The target is a peptidase A2 domain-containing protein from Paenibacillaceae, and the sequence used may be just one domain of it. The site is a patch of strands and loops bordered by a helix, mixing aromatic and acidic side chains.

Target sequence: MNLELINGLPFISVKVTFRDQEITLNNVLIDTGSAGTIFKAELLRSIGVYPEANDYTCAIRGIGGSEVVFFKTINTIEIEEIQLNHFEIEVGEMNYGFPINGILGFDFMQQAGIIIDTKNLEIHHNQ

The binder, an antibody Fv, starts as: VH: EVQLVESGGGLVKPGGSLKLSCAASGFTLSDYFMSWVRQTPEKRLEWVAMIRRSETIKYYPDSVKGRFTISRDNAKNTLYLQMSSLRSEDTAMYYCARNSGRRGLEYWGQGTLVTVSS VL: DIQMTQSPASQSASLGESVTITCLASQTILDFLAWYQQKPGKSPQLLIYAADNLLDGVPSRFSGSGSGTKFSFKISSLQAEDFVSYYCQQSFDFLITFGGGTKLEIK

Backbone model:
Amino acid sequence: MNLELINGLPFISVKVTFRDQEITLNNVLIDTGSAGTIFKAELLRSIGVYPEANDYTCAIRGIGGSEVVFFKTINTIEIEEIQLNHFEIEVGEMNYGFPINGILGFDFMQQAGIIIDTKNLEIHHNQ
Amino acid sequence: EVQLVESGGGLVKPGGSLKLSCAASGFTLSDYFMSWVRQTPEKRLEWVAMIRRSETIKYYPDSVKGRFTISRDNAKNTLYLQMSSLRSEDTAMYYCARNSGRRGLEYWGQGTLVTVSS
Amino acid sequence: DIQMTQSPASQSASLGESVTITCLASQTILDFLAWYQQKPGKSPQLLIYAADNLLDGVPSRFSGSGSGTKFSFKISSLQAEDFVSYYCQQSFDFLITFGGGTKLEIK
């Protein structure tokens, strides 16, 4: 499984399923320095992801400073053959001045057992 | 009906350890962010721990970081606070609360008293 | 950490009067502020979230206002049961903090 370098940073495509709908997001940054996984609110609205009354909402510190996000539990998150079910994501506007649709964080990597081969630009998982 | 019931408080010497429990009913703990909040004898409210829906992501203020650990047991629908290296300033009523961020702490338990005294 | 400065620490008033309690945040918290009531021997109870949203069942004599760094909580036409303690709380980030509290006493 191959990473794409954009301006020296590693990007991948991610499939998200929420209830009956799915979307594939390209330009998702792989960032071991992020505790959480966040996706662009504009794109997730197309599969019915909206703020609801009981959703946790707060500010987080990120690339562009502080950003207000809400939290959703999605049905599945998938990168190629690696899938997690009932995974919690952050949803924010992500207006950072360059094309980024999400950040795949350490929470996903730790749960999925991700191995990043930075020399060969590959992702693997522990069995 | 949503209910939260804390237990496990008591008298403990400085340097000691104590584990608090919070039994939840009327909802599934793992669907919500949960917090521990304490009230000191001076009636000040202090947040001391939070756990996300993902039980691996936890937050603490500096005053308790490294001494307190929040956790949960999903099968028992129970939240925990493991406290160690206790100090006299940790004497307080300890509450668990369901935390919705911008919507605040909507549900609180009745509290359990922790007294740290030599 | 976001510091919340709540004033006054105590306030005396008579039945039917109005009182205002203030919270100042050390940085902008947008509208991420909640107000709690605490009766003696009870846990805190949420009254207002997001600065000005009353929970269902909270009497309309309670109101909140403000944004950014300055927030106000008002009780109009004080009733006997209102002479208890009140706290503000910011929820802007994960490191939530409370104001020091206000004890409201009958004159």
């Amino acid at each position: 499984m191959n990473l794409e370098l954009i301006n020296g940073l590693p990007f991948i495509s991610v499939k998200v399923t929420f209830r009956d709908q799915e979307i594939t997001l390209n330009n998702v940054l792989i960032d071991t320095g992020s505790a959480g996984t966040i996706f662009k609110a504009e794109l997730l609205r197309s599969i019915g992801v909206y703020p609801e009354a009981n959703d946790y909402t707060c500010a987080i510190r990120g690339i562009g400073g502080s950003e207000v996000v809400f939290f959703k539990t999605i049905n599945t998150i998938e990168i190629e053959e690696i899938q997690l079910n009932h995974f919690e994501i952050e949803v924010g506007e992500m207006n950072y001045g360059f094309p980024i649709n999400g950040i795949l964080g350490f929470d996903f990597m730790q749960q999925a057992g991700i191995i990043i081969d930075t020399k060969n630009l590959e992702i693997h998982h522990n069995q | 009906e949503v209910q939260l019931v804390e237990s496990g408080g008591g008298l403990v010497k400085p340097g000691g350890s104590l584990k608090l429990s919070c039994a939840a009913s009327g909802f599934t703990l793992s669907d919500y962010f949960m917090s521990w909040v304490r009230q000191t004898p001076e009636k000040r409210l202090e947040w001391v721990a939070m756990i996300r829906r993902s039980e691996t992501i936890k937050y603490y203020p500096d005053s308790v970081k490294g001494r307190f650990t929040i956790s949960r047991d999903n099968a028992k629908n129970t939240l925990y606070l493991q406290m160690s290296s206790l100090r006299s300033e940790d004497t307080a009523m300890y509450y668990c609360a369901r935390n919705s961020g911008r919507r605040g702490l909507e549900y609180w338990g009745q509290g359990t008293l922790v007294t740290v005294s030599s | 950490d976001i510091q919340m400065t709540q004033s006054p620490a105590s306030q005396s008033a008579s039945l039917g009067e109005s009182v205002t309690i203030t919270c100042l945040a050390s940085q902008t918290i947008l509208d991420f502020l909640a107000w709690y009531q605490q009766k003696p021997g009870k846990s805190p109870q949420l009254l207002i979230y997001a600065a000005d949203n009353l929970l269902d069942g909270v009497p309309s004599r309670f109101s909140g206002s403000g944004s950014g760094t300055k927030f106000s909580f008002k009780i109009s036409s004080l009733q006997a049961e209102d002479f208890v303690s009140y706290y503000c709380q910011q929820s802007f980030d994960f490191l939530i903090t409370f104001g020091g509290g206000t004890k409201l006493e009958i004159k």

Every structure and effect described here comes from a computer model, and real binding may differ. Numbering is sequential along each chain. Binder residues are marked heavy or light, and all others belong to the target.

At the start, heavy Phe33 lies against Tyr56, Phe71 and Glu88, while heavy Arg52 and Arg53 form salt bridges with the Glu88/Glu90 pair. The light chain covers the strand from Thr57 to Ala59. Each mutant is built on, and compared with, the best design so far, called the incumbent.

What does heavy G101N + light F94L do? Heavy Gly101, in CDR-H3, grazes Tyr56 and Thr57. Light Phe94, in CDR-L3, rests on Tyr56, Cys58, Ile60 and Phe71.

Prediction: The mutant ranks far better and becomes the incumbent. Heavy Asn101 hydrogen-bonds to the side chain and backbone of Asn54, while light Leu94 keeps only Cys58. Contacts around Tyr56 rearrange, with heavy Phe33 gaining a backbone hydrogen bond to it. New polar contacts, reduced bulk or both may be responsible.

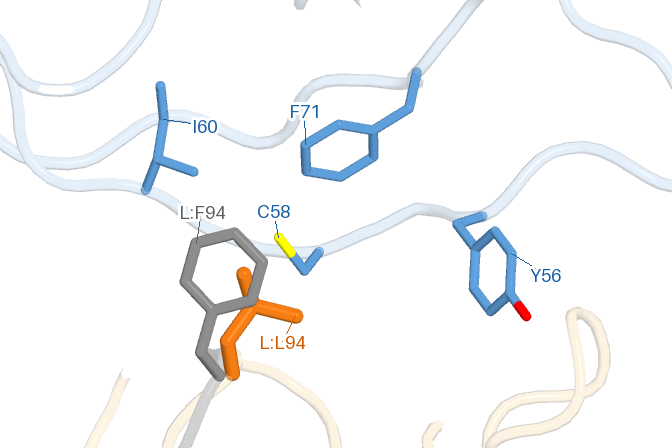
Light F94L beside Tyr56, Cys58, Ile60 and Phe71, with the old side chain gray, the new one orange and the target blue. In every panel, a dashed line is a polar contact in that particular model; the text goes by what most predictions agree on, which may be fewer bonds.

How does heavy Y32E + light F32W compare? Both old residues sit in CDR1 loops, heavy Tyr32 brushing Tyr56 and light Phe32 brushing Thr57 and Cys58.

Prediction: It scores below the incumbent. Heavy Glu32 hydrogen-bonds to Tyr56, and light Trp32 packs against Thr57, Cys58 and Val68. These gains do not explain the drop, though adding an acid near an acidic site may be unfavorable.

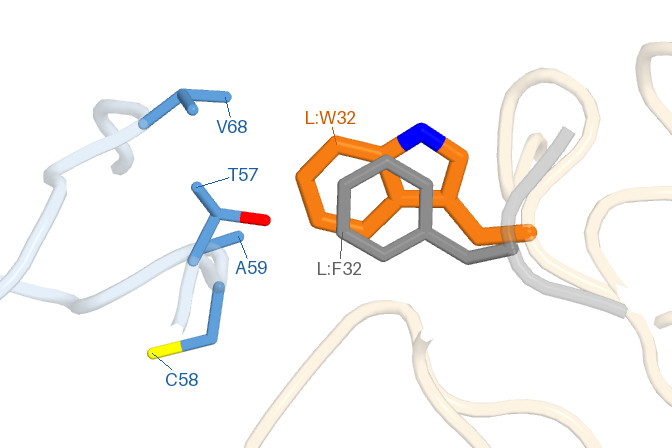
Light F32W with Thr57, Cys58, Ala59 and Val68.

What follows from heavy F33R + light F92Y? Heavy Phe33, in CDR-H1, contacts Tyr56, Phe71 and Glu88. Light Phe92, in CDR-L3, lies on Ala59 and shares a backbone hydrogen bond with it.

Prediction: The pair is expected to hurt badly. Light Tyr92 preserves the Ala59 contacts. Heavy Arg33 keeps Tyr56 and Phe71 but loses Glu88, and heavy Arg52 stops packing on Glu90. A flexible, charged chain may be a poor substitute for a ring between target aromatics.

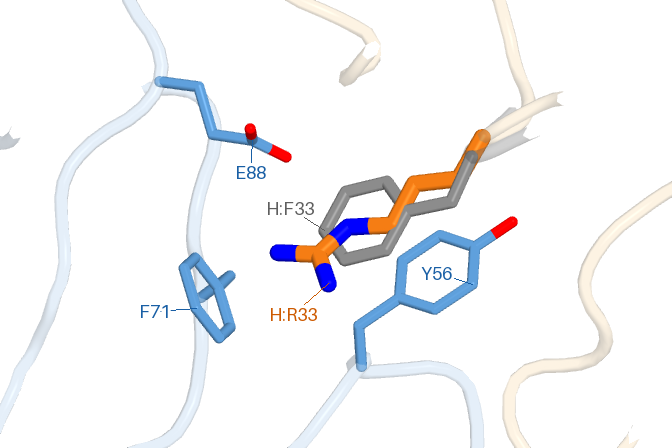
Heavy F33R with Tyr56, Phe71 and Glu88.

And heavy T56I + light F92Y? Heavy Thr56, in CDR-H2, skims the helix at Asp107, Gln110 and Gln111, while light Phe92 holds Ala59.

Prediction: The ranking is about level, so the incumbent stays. Heavy Ile56 packs on Gln110, but heavy Ser54 loses its hydrogen bond to Gln111. Light Tyr92 again keeps Ala59, and its apparent tolerance here points to heavy F33R as the previous mutant's problem.

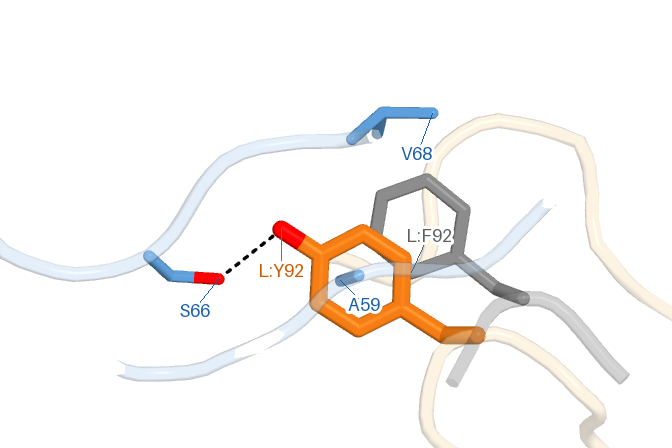
Light F92Y with Ala59, Ser66 and Val68.

What happens with heavy E55P + light L94P? Heavy Glu55, in CDR-H2, has no stable partner, and light Leu94 touches Cys58.

Prediction: This mutant scores above the incumbent and replaces it. Heavy Pro55 just reaches Gln111, and light Pro94 retains Cys58. The contacts hardly change, so the gain may come from stiffer loops or from removing a negative charge near the target's acids.

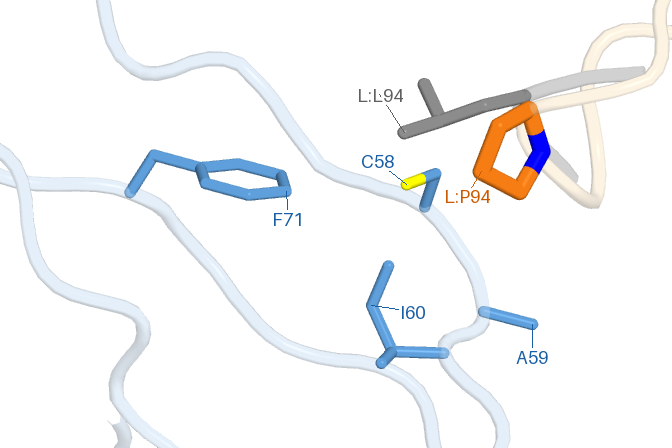
Light L94P with Cys58, Ala59, Ile60 and Phe71.

How does heavy R53V + T56N fare? In CDR-H2, heavy Arg53 packs on Tyr56 and forms a salt bridge with Glu88, while heavy Thr56 leans on Gln110.

Prediction: It ranks worse. Heavy Val53 makes a backbone hydrogen bond to Glu88, and heavy Asn56 hydrogen-bonds to Gln110. However, the salt bridge disappears, as do the backbone hydrogen bonds from heavy Phe33 and Asn99 to Tyr56. Those losses probably outweigh the gains.

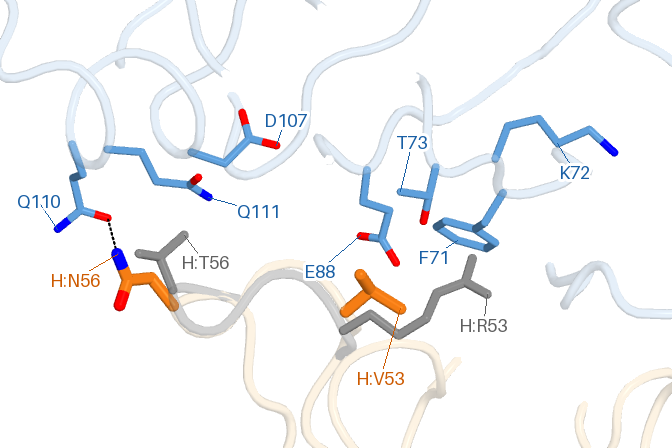
Heavy R53V + T56N with Phe71, Glu88, Gln110 and neighboring target residues.

What about heavy R52I + Y59F? Heavy Arg52 lies on Phe71 and pairs with both Glu88 and Glu90. Heavy Tyr59, also in CDR-H2, makes no lasting contact.

Prediction: The mutant falls far below the incumbent. Heavy Ile52 packs on Phe71 and Glu88 but cannot balance their surrounding negative charge, and heavy Phe59 still has no partner. Losing both salt bridges is the likeliest cause.

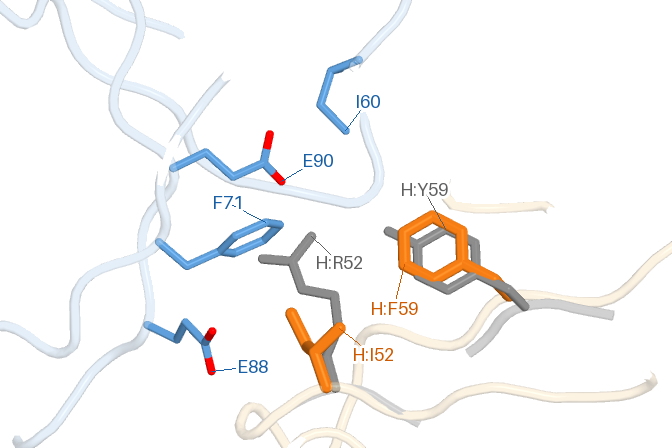
Heavy R52I + Y59F with Ile60, Phe71, Glu88 and Glu90.

Where does heavy R53Y + S100N land? Heavy Arg53 contacts Tyr56 and Glu88, while heavy Ser100, in CDR-H3, only grazes Tyr56.

Prediction: It ranks far worse. Heavy Tyr53 packs on Phe71 and Glu88 and hydrogen-bonds to the Tyr56 backbone, while heavy Asn100 makes only glancing contact. The salt bridge goes, along with the hydrogen bonds from heavy Phe33 to Tyr56 and heavy Ser54 to Gln111. Again, neutral contacts seem unable to replace the arginine.

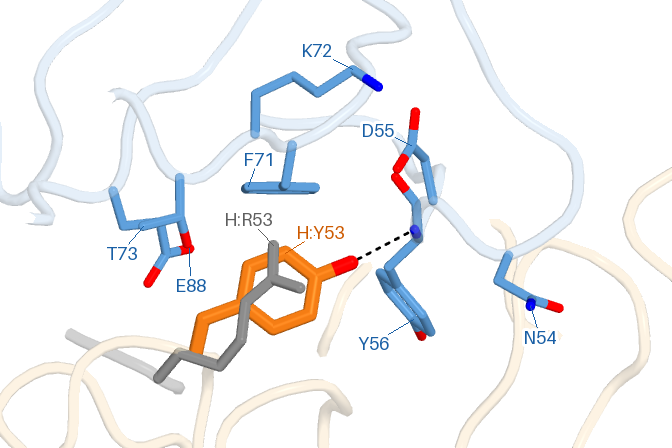
Heavy R53Y with Tyr56, Phe71, Glu88 and nearby target residues.

What is the effect of heavy P55Y + light F92L? Heavy Pro55 brushes Gln111, and light Phe92 sits on Ala59.

Prediction: There is little change, and the incumbent remains. Heavy Tyr55 packs on Gln111, and heavy Thr56 gains a hydrogen bond to it. Light Leu92 keeps both Ala59 contacts, suggesting that a ring is optional where the hydrogen bond comes from the backbone.

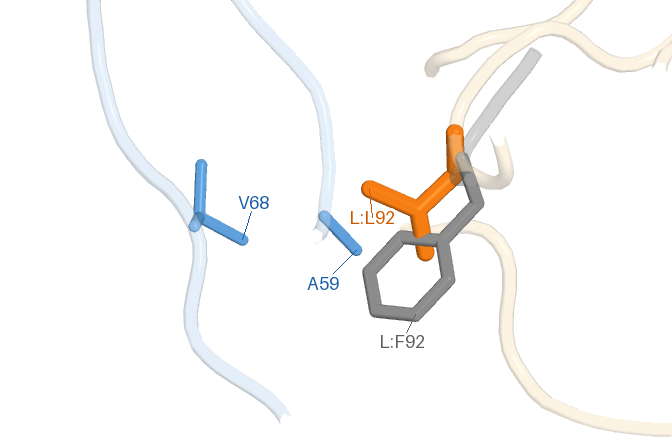
Light F92L with Ala59 and Val68.

How does the model treat heavy S54Y + light F32L? Heavy Ser54, in CDR-H2, hydrogen-bonds to Gln111, and light Phe32 rests on Thr57.

Prediction: The swaps are expected to hurt greatly. The model cannot place the binder reliably, so there are no new contacts to read. Tyrosine may be too large for the serine's space, but the light swap could also contribute.

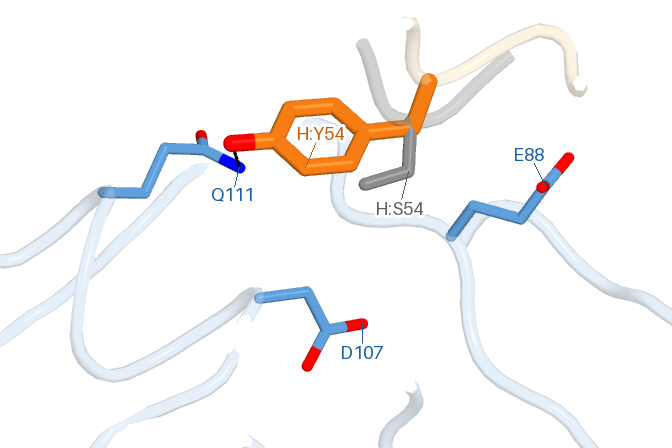
Heavy S54Y with Glu88, Asp107 and Gln111.

What comes of heavy Y59N + R103V? Heavy Tyr59 has no steady contact, and heavy Arg103, in CDR-H3, skims Thr57.

Prediction: The mutant scores below the incumbent. Neither new residue engages the target consistently, and the contacts leave the decline unexplained. Loop support or overall charge may matter.

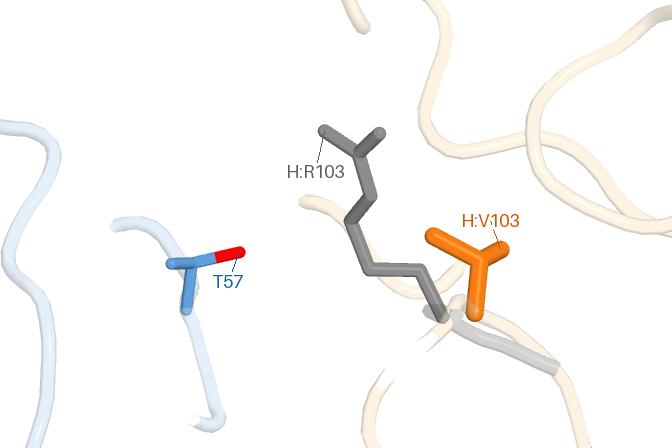
Heavy R103V with Thr57.

How does heavy R52Y + S100L rank? Heavy Arg52 spans Phe71, Glu88 and Glu90, while heavy Ser100 lightly touches Tyr56.

Prediction: Far worse, and the modelled binding position is too uncertain to interpret. As with isoleucine, removing the charge at heavy position 52 is a plausible cause, although the leucine may share the blame.

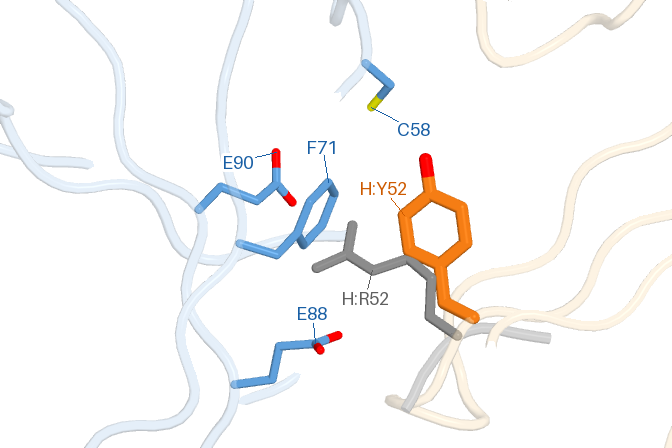
Heavy R52Y with Cys58, Phe71, Glu88 and Glu90.

What does heavy S54R + I57Q bring? Heavy Ser54 bonds to Gln111, and heavy Ile57, also in CDR-H2, packs against Ala35 and Asp107.

Prediction: It scores far below the incumbent. Heavy Arg54 forms a salt bridge with Asp107 and reaches Glu88, but heavy Arg52 loses its own bridge to Glu88. Heavy Gln57 barely meets the target. Bulk at heavy position 54 may disturb the existing network, and the lost isoleucine packing may add to the cost.

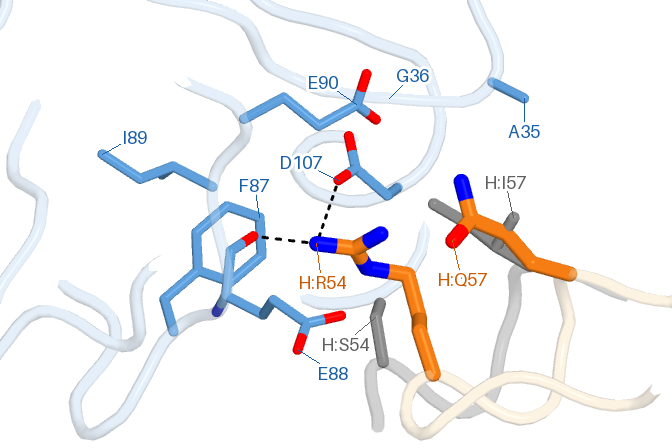
Heavy S54R + I57Q with Ala35, Glu88, Glu90, Asp107 and their neighbors.

And what of heavy S100K + light F92Y? Heavy Ser100 brushes Tyr56, and light Phe92 holds Ala59.

Prediction: The mutant roughly ties with the incumbent, which is kept. Heavy Lys100 finds no acidic partner and still only brushes Tyr56. Light Tyr92 keeps Ala59 and adds Val68. Both positions appear to allow some variation.

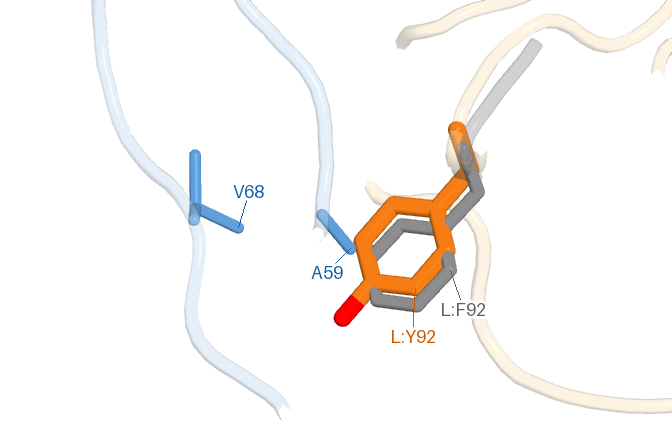
Light F92Y with Ala59 and Val68.

What happens with heavy F33H + N99P? Heavy Phe33 packs on Tyr56, Phe71 and Glu88. Both it and heavy Asn99, in CDR-H3, make backbone hydrogen bonds to Tyr56.

Prediction: The pair is expected to hurt. Both backbone bonds survive, and heavy His33 hydrogen-bonds to Glu88, but heavy Arg52 no longer packs on Glu90. The smaller, more polar ring may fill the site less well, or proline may strain its loop.

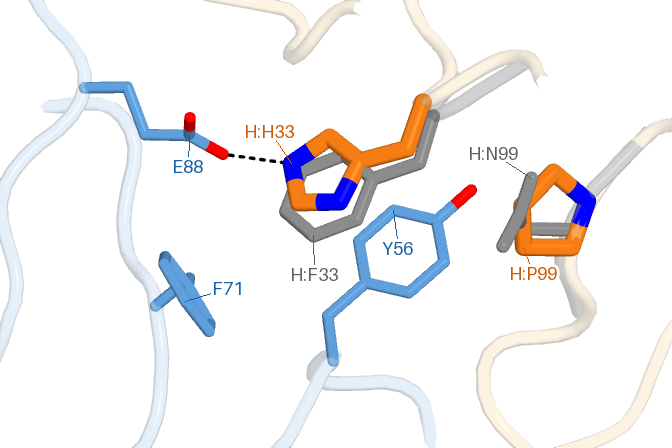
Heavy F33H + N99P with Tyr56, Phe71 and Glu88.

How does heavy F33W + N101S do? Heavy Phe33 lies against Tyr56, Phe71 and Glu88, while heavy Asn101 hydrogen-bonds to Asn54.

Prediction: It ranks better and takes over as incumbent. Heavy Trp33 keeps Tyr56 and Phe71, adds Cys58 and hydrogen-bonds to Glu88. Heavy Ser101 gives up the hydrogen bond but packs on Asn54 and Asp55. Tryptophan plausibly helps by combining a broad ring with a hydrogen-bond donor, though the two swaps are not tested separately.

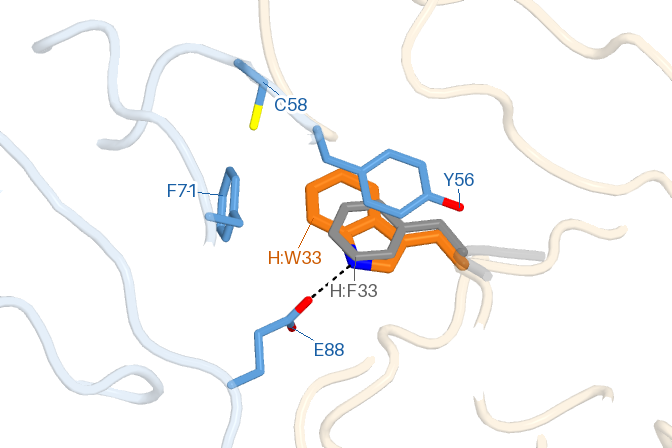
Heavy F33W with Tyr56, Cys58, Phe71 and Glu88.

This is the best design overall, carrying heavy F33W + E55P + G101S and light F94P. It ranks far above the start, and its predicted interface is confident.

Final sequence: VH: EVQLVESGGGLVKPGGSLKLSCAASGFTLSDYWMSWVRQTPEKRLEWVAMIRRSPTIKYYPDSVKGRFTISRDNAKNTLYLQMSSLRSEDTAMYYCARNSSRRGLEYWGQGTLVTVSS VL: DIQMTQSPASQSASLGESVTITCLASQTILDFLAWYQQKPGKSPQLLIYAADNLLDGVPSRFSGSGSGTKFSFKISSLQAEDFVSYYCQQSFDPLITFGGGTKLEIK

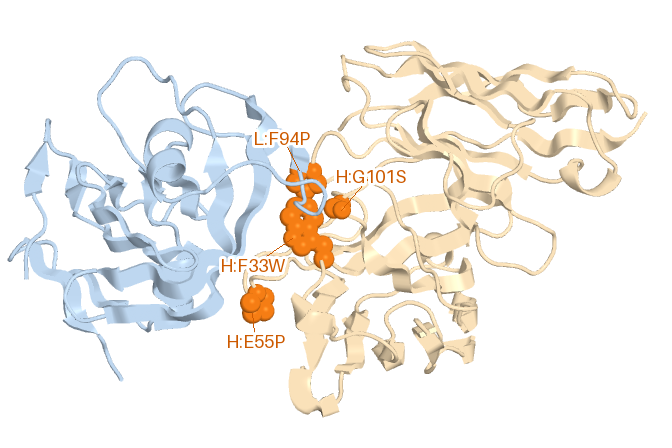
The final complex, with the target pale blue, the binder pale orange and side chains that differ from the start as orange spheres.

Because the swaps come in pairs, lessons about single positions are inferences. The predictions favor a large aromatic at heavy position 33 against Tyr56, Cys58 and Phe71, with tryptophan also bonding to Glu88. They favor arginines at heavy positions 52 and 53 to meet the Glu88/Glu90 pair, a small serine at heavy 54 near Gln111, and hydrophobic packing from heavy Ile57 on Ala35 and Asp107.

Serine or asparagine suits heavy 101 beside Asn54, and a compact residue such as proline suits light 94 on Cys58. Light 92 accepts phenylalanine, tyrosine or leucine while its backbone holds Ala59. The predictions argue against neutralizing either arginine, enlarging heavy 54 or putting arginine or histidine at heavy 33. Extra contacts offer little when they displace the salt bridges or the backbone hydrogen bonds to Tyr56.